# Designing a minibinder against a bacterial antibiotic biosynthesis monooxygenase

The target was a bacterial antibiotic biosynthesis monooxygenase, possibly one domain of the full protein, and the binder was a 65-residue minibinder.

Target sequence: MLARTWRGVTKATDADAYQTYLEETGLKNYRATPGNLGAYCLRRVHGERAEFLLVTLWESMDAIRRFAGPSPEQAVFYPEDERFLIDKDLHVTHYEVPFASVAGAR

Starting binder: MSEETRRKMREARRKMEEAIEEGWVAIFHKYLGELLILLRETDDEEAKAALRRLIREMEARYAAQ

Computed backbone of the complex, before any changes:
Amino acid sequence: MLARTWRGVTKATDADAYQTYLEETGLKNYRATPGNLGAYCLRRVHGERAEFLLVTLWESMDAIRRFAGPSPEQAVFYPEDERFLIDKDLHVTHYEVPFASVAGAR
Amino acid sequence: MSEETRRKMREARRKMEEAIEEGWVAIFHKYLGELLILLRETDDEEAKAALRRLIREMEARYAAQ
């Protein structure tokens, strides 16, 4: 199991609108990709900024390539991301996930 | 229609066709979104008609895979 992480920053006043955009683009497409195992959208408002950390879970690098295409280390940006983002990861980080525990899992 | 619009349409088609063939989910939807924005922002009726045809064609091919 692999994790794919991406971080972006918006104005705090854009946080709700950007979260909706992430749901309509990123989340919808994660769930549509064979081999996706889940996703977390983490949000932190600090002063006049909102930080977003996407943590997505995948069976393999082949599953990530079915999502992201041939350069899986590059972030995928949807057209209106540029309108919201004032800072962003251009490259994602991939991690091995030796174990995971979530509420309600046994 | 403008040369810029025509260039954007050709690039989006190329990327979407490759994504359909290879099965790249996010790449397809990225360029579909580019076409939808271009359709919304273009005021040339000939360009709008061409964009609607391209979007319908690509969506149909994507659904058929």
């Amino acid at each position: 199991m692999l994790a794919r992480t991406w971080r972006g920053v918006t104005k705090a006043t854009d946080a709700d609108a950007y979260q909706t955009y992430l749901e309509e683009t990123g989340l919808k497409n994660y769930r549509a990709t064979p081999g996706n195992l889940g996703a977390y959208c983490l949000r932190r408002v600090h002063g006049e900024r909102a930080e977003f950390l996407l943590v997505t879970l995948w069976e393999s690098m082949d599953a990530i390539r079915r999502f992201a295409g041939p350069s899986p280390e590059q972030a995928v940006f949807y057209p209106e991301d540029e309108r919201f983002l004032i800072d962003k990861d251009l490259h994602v980080t991939h991690y091995e996930v030796p174990f995971a525990s979530v509420a309600g899992a046994r | 229609m403008s040369e810029e619009t025509r260039r954007k349409m050709r690039e989006a088609r190329r990327k979407m066709e490759e994504a359909i063939e290879e099965g790249w989910v996010a790449i397809f939807h990225k360029y579909l979104g580019e076409l939808l924005i271009l359709l919304r922002e273009t005021d040339d009726e000939e360009a709008k008609a061409a964009l609607r045809r391209l979007i319908r064609e690509m969506e149909a091919r994507y659904a058929a895979q």

The site on the target combined helical residues, including Thr25, Asn29 and Arg65 through Ala68, with loop residues Thr33, Gly69, Pro70 and Val76 through Glu80. The binder met it with its second helix and the loop leading into it.

Every structure and outcome here came from a prediction model, and none from an experiment. Each trial edited the best design so far, the incumbent, and was compared with it.

## The face of the second helix

Trial 1 combined Ala26Tyr with Gly33Tyr and was predicted to bind more tightly. Binder Tyr26 kept alanine's contacts with target Phe67 and Val76, reached Phe77 and Tyr78, and hydrogen-bonded to the Phe77 backbone. Where glycine had only grazed target Pro79, binder Tyr33 lay against Thr25, Tyr78 and Pro79 and hydrogen-bonded to Asn29. Meanwhile, binder His29 and Lys30 lost their hydrogen bonds, and Ile27 lost its contact with target Ala68. Both edits were carried forward, their separate effects unresolved.

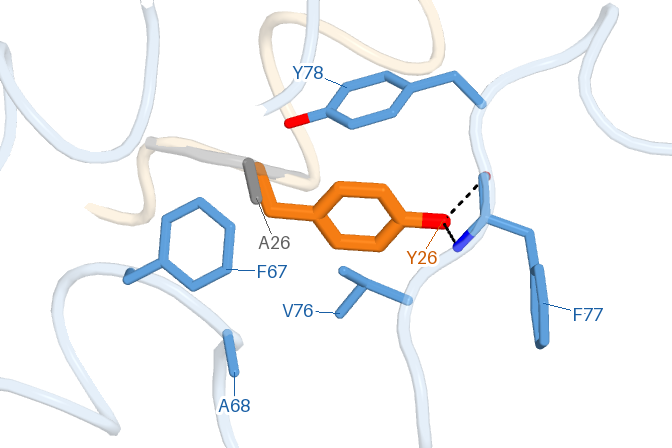
Ala26Tyr near target Phe67, Val76, Phe77 and Tyr78, with the old side chain gray, the new one orange and target residues blue. Dashes in these pictures mark polar contacts in a single prediction; a bond that most other predictions lack is treated as absent in the text.

Trial 2, Val25Gln with Glu41Gln, was far less likely to bind, by the model, which could not place it reliably. Binder Val25 had rested against target Asn29, Thr33 and Phe67, with a backbone hydrogen bond to Arg66, whereas Glu41 had no consistent contact. Position 25 was therefore the likelier cause.

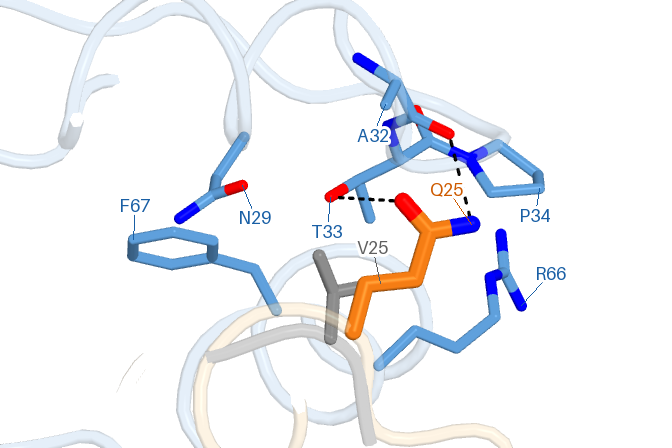
Val25Gln beside target Asn29, Thr33, Arg66 and Phe67.

Trial 3 made the reversion Tyr26Ala and was predicted to bind more tightly. Alanine gave up target Phe77 and Tyr78 but still touched Phe67 and Val76 and kept the backbone hydrogen bond to Phe67. Binder His29 recovered its hydrogen bond to target Asn29, and Lys30 its bond to the Phe77 backbone, suggesting that the ring had crowded them. This became the incumbent. It differed from the start only by Gly33Tyr, which isolated that edit as beneficial.

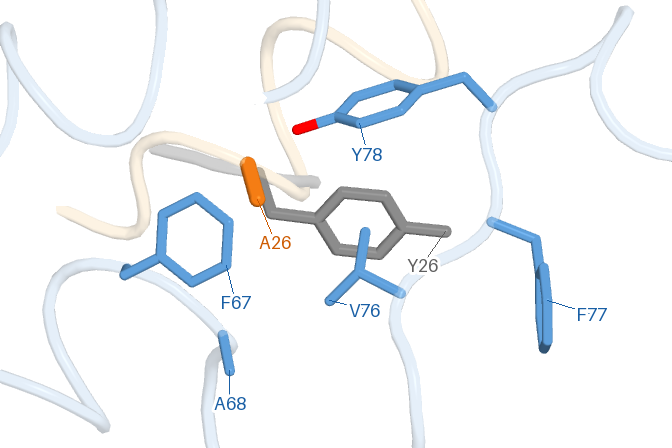
Tyr26Ala beside target Phe67, Val76, Phe77 and Tyr78.

## Where the loop enters the helix

With Trp24Tyr and Val25Leu, trial 4 was predicted to bind much more weakly, and its position on the target was uncertain. Binder Trp24 had covered target Gly69 and Pro70, a good surface for a broad, flat ring. Tyrosine may have covered too little, or leucine may have been too long for valine's place by target Asn29 and Thr33.

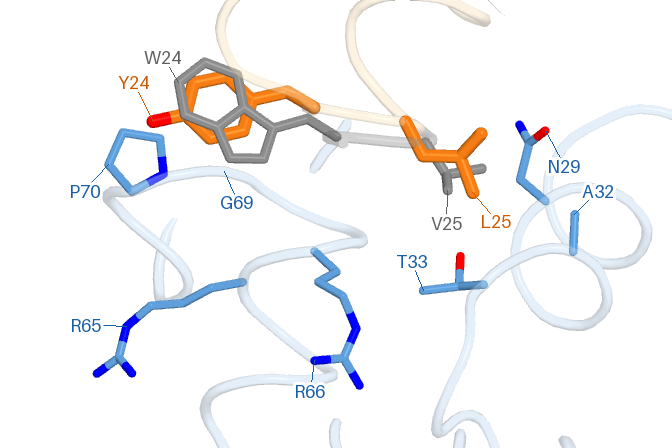
Trp24Tyr and Val25Leu near target Asn29, Thr33, Arg66, Gly69 and Pro70.

Ala26Lys, in trial 5, left the design far less likely to bind, by the model. Lysine kept alanine's contacts, reached target Tyr78 and hydrogen-bonded to the Val76 backbone, but binder His29 again lost its hydrogen bond. The longer side chain probably disturbed the fit around it.

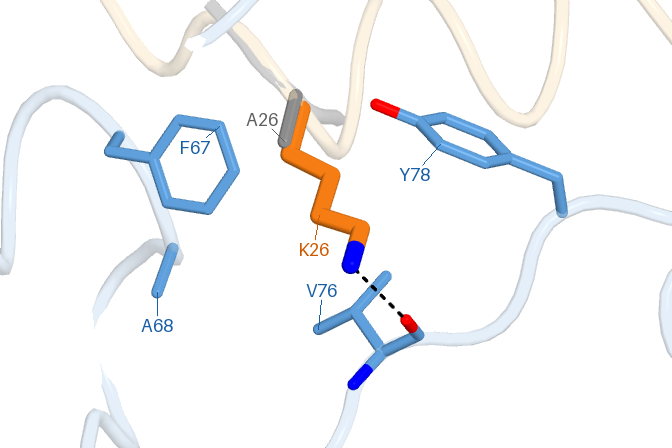
Ala26Lys beside target Phe67, Val76 and Tyr78.

Trial 6 paired Trp24Arg with Tyr33Asn, and predicted binding was much weaker. No dependable binding arrangement emerged. The edits removed the binder's rings over target Gly69 and Pro70 and over Thr25, Tyr78 and Pro79, and either loss could have been responsible.

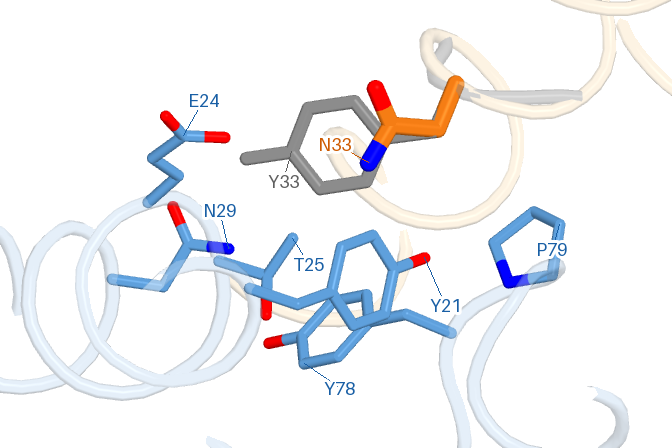
Tyr33Asn, laid onto the earlier design's pose, near target Thr25, Asn29, Tyr78 and Pro79.

## The middle of the interface and its flanks

Trial 7, Gly23Val with Lys30Gln, was predicted to bind far more weakly. Binder Gln30 preserved lysine's hydrogen bond to the target Phe77 backbone and its contact with Tyr78, and added Val76. Binder Val23 brushed target Arg65 as well as Arg66, which glycine had already skimmed. These contacts did not explain the drop.

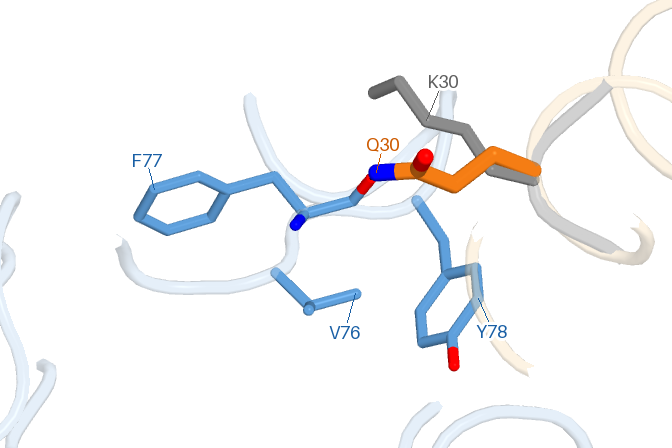
Lys30Gln beside target Val76, Phe77 and Tyr78.

Trial 8 combined Ile27Val with Lys30Gln and was predicted to bind about as tightly as the incumbent, which stayed. Binder Val27 traded isoleucine's contact with target Ala68 for light touches along Phe67, Ala68 and Gly69, while Gln30 reproduced lysine's contacts. Glutamine's tolerance here pointed to Gly23Val as the problem in trial 7, perhaps because the loop needed a backbone shape that glycine adopts easily.

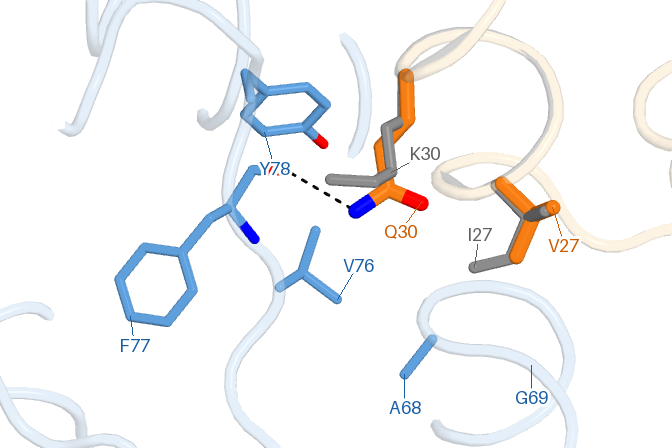
Ile27Val and Lys30Gln near target Ala68, Gly69, Phe77 and Tyr78.

Glu34His and Ile37Val, in trial 9, left predicted binding essentially unchanged and were not kept. Both binder positions still touched target Pro79, although the shorter valine no longer reached Glu80. Neither that contact nor the charge at position 34 appeared essential.

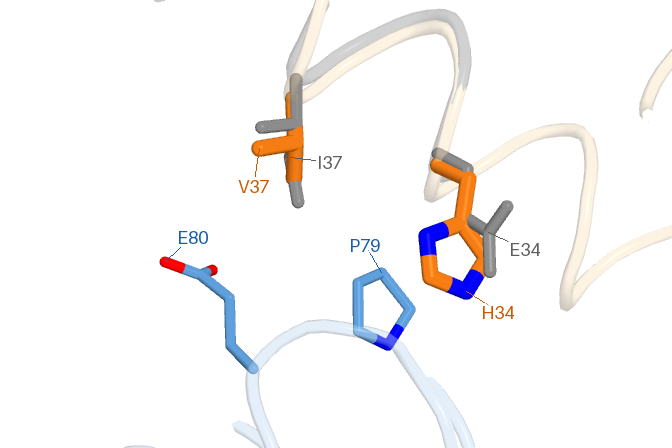
Glu34His and Ile37Val beside target Pro79 and Glu80.

## Side-chain size along the interface

Trial 10 made Val25Ala alone and was much less likely to bind, by the model, with no convincing placement on the target. Alanine could in principle keep the backbone hydrogen bond to target Arg66, so the likely loss was valine's branched side chain filling the space against Asn29 and Thr33.

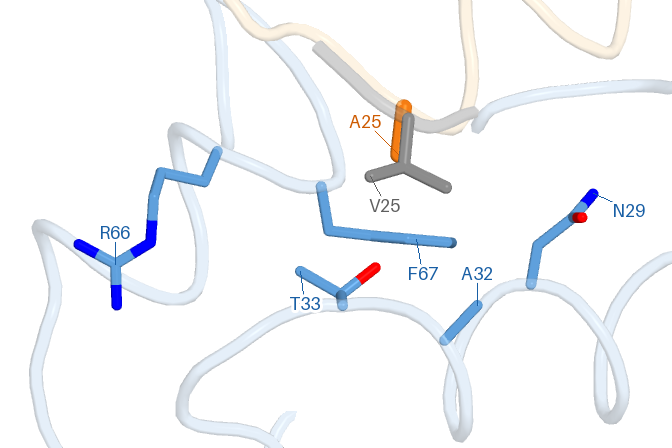
Val25Ala near target Asn29, Thr33, Arg66 and Phe67.

For trial 11, Gly23Phe with Ile27Leu, the prediction was far weaker binding. The model could not settle on a complex, leaving no new contacts to read. Leucine may have fitted target Ala68 poorly, but the result also matched the suspicion that the binder's loop needed Gly23.

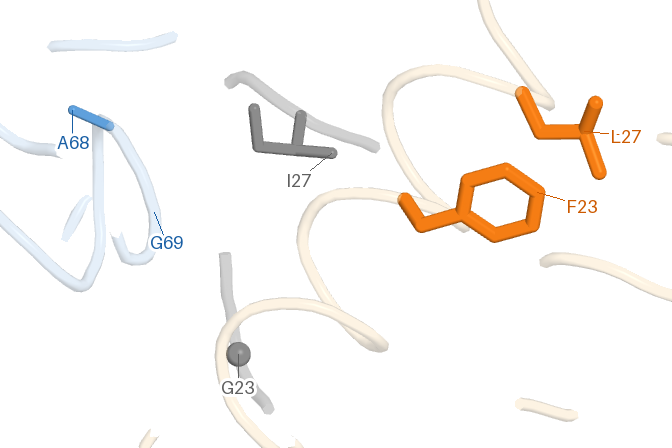
Gly23Phe and Ile27Leu, laid onto the earlier design's pose, with target Ala68 and Gly69.

Trial 12, Ala26Gln, was predicted to bind much more weakly. Like lysine, glutamine reached target Tyr78 and hydrogen-bonded to the Val76 backbone. Binder Val25 gained contact with target Phe67, and Lys30 with Val76, yet His29 lost its hydrogen bond. Aromatic, charged and neutral polar replacements had all broken that bond, suggesting that bulk at position 26 shifted the helix, though bulk alone did not explain why tyrosine cost less.

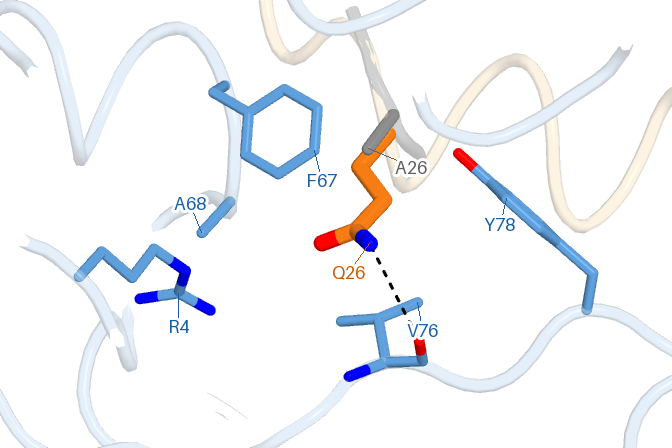
Ala26Gln beside target Phe67, Val76 and Tyr78.

Trp24Ile with Lys30Trp made trial 13 far less likely to bind, by the model, and its docking was unreliable. Isoleucine removed the binder's ring over target Gly69 and Pro70, while tryptophan replaced the slender side chain that had reached the Phe77 backbone. Their effects could not be separated.

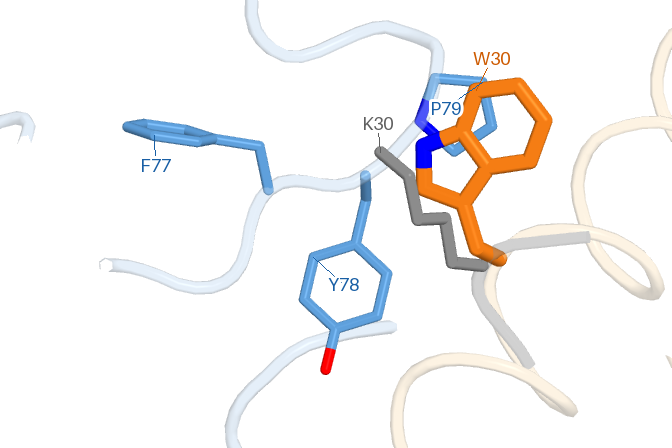
Lys30Trp near target Phe77, Tyr78 and Pro79.

Trial 14 tested Tyr33His, and the design was predicted to bind far more weakly. Histidine touched only target Pro79, losing Thr25, Tyr78 and the hydrogen bond to Asn29. Spanning the gap between the target's helix and loop apparently took tyrosine's longer ring and hydroxyl.

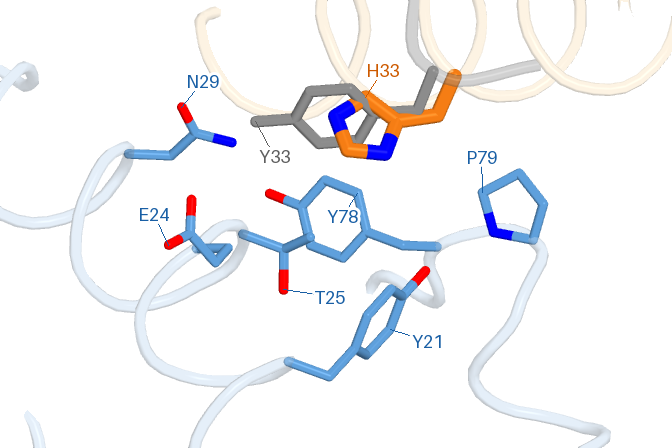
Tyr33His near target Thr25, Asn29, Tyr78 and Pro79.

## The first helix and the exposed surface

Lys15Glu, in trial 15, was about as likely to bind as the incumbent, by the model, and was not adopted. Neither side chain at this position in the binder's first helix made steady contact with the target, which probably explained the indifference to charge reversal.

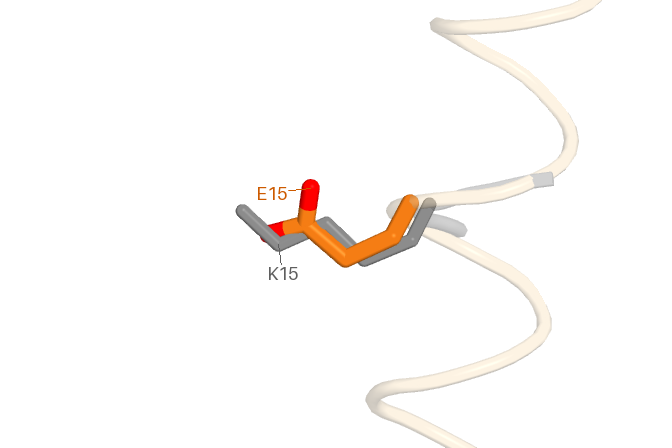
Lys15Glu, with no target residue close enough to be drawn.

## The rim and the hydrogen bonds

Trial 16 joined Ile27Tyr to Glu34Ile and was predicted to bind more weakly. Binder Tyr27 kept target Ala68 and added Gly69, while Ile34 still touched Pro79. No contact was lost, so the cause remained unclear.

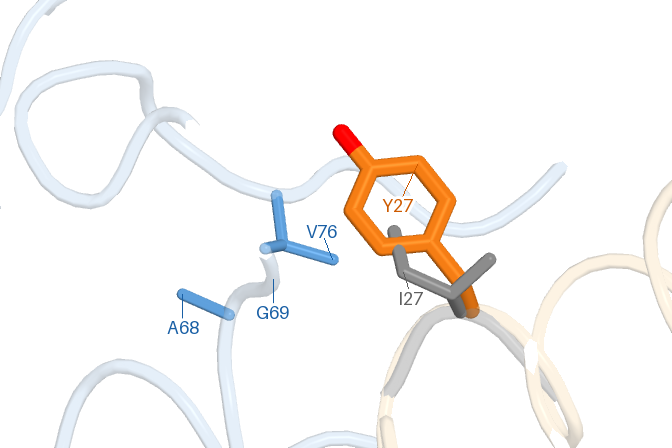
Ile27Tyr beside target Ala68, Gly69 and Val76.

With His29Tyr and Lys30Ala, trial 17 was less likely to bind, by the model. Binder Tyr29 still touched target Asn29, and Ala30 still touched Tyr78, but the hydrogen bonds to Asn29 and the Phe77 backbone were gone. Binder Glu34 also left target Pro79. The lost bonds plausibly mattered, although neither was tested alone.

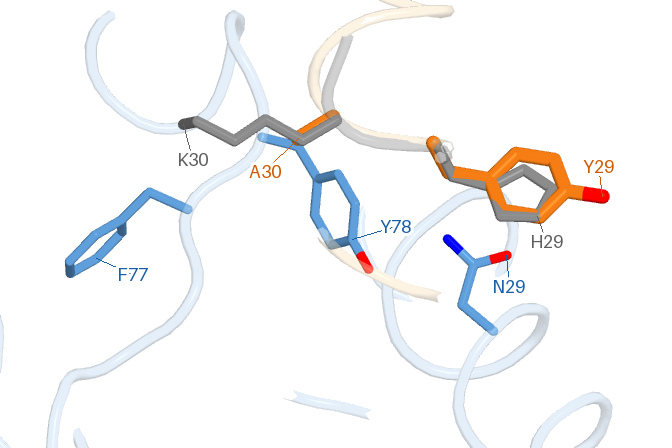
His29Tyr and Lys30Ala near target Asn29, Phe77 and Tyr78.

## What the target wants from a binder

The best design came from trial 3 and carried only Gly33Tyr. It was predicted to bind far more tightly than the start, with a confidently modelled interface.

Final binder: MSEETRRKMREARRKMEEAIEEGWVAIFHKYLYELLILLRETDDEEAKAALRRLIREMEARYAAQ

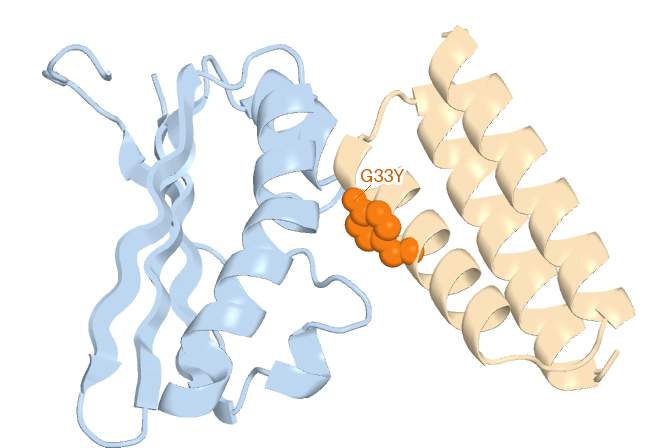
The final complex, with the target pale blue, the binder pale orange and the side chain that differs from the start as orange spheres.

The predictions favored a snug helix entry, with binder Val25 and Ala26 forming backbone hydrogen bonds to target Arg66 and Phe67. Position 25 needed a compact, branched side chain and position 26 a small one. At binder position 33 they favored tyrosine, bridging target Thr25 and Asn29 to Tyr78 and Pro79. Single edits supported all three preferences.

Paired edits gave weaker support for keeping binder Gly23 in the loop, Trp24 over target Gly69 and Pro70, His29 bonded to target Asn29, and a long hydrogen-bond donor, lysine or glutamine, at position 30. The binder tolerated valine at 27 and 37, histidine at 34 and glutamate at 15.

The edits to avoid were those that shrank Val25 or Tyr33 or enlarged Ala26, where extra contacts consistently came with weaker predicted binding.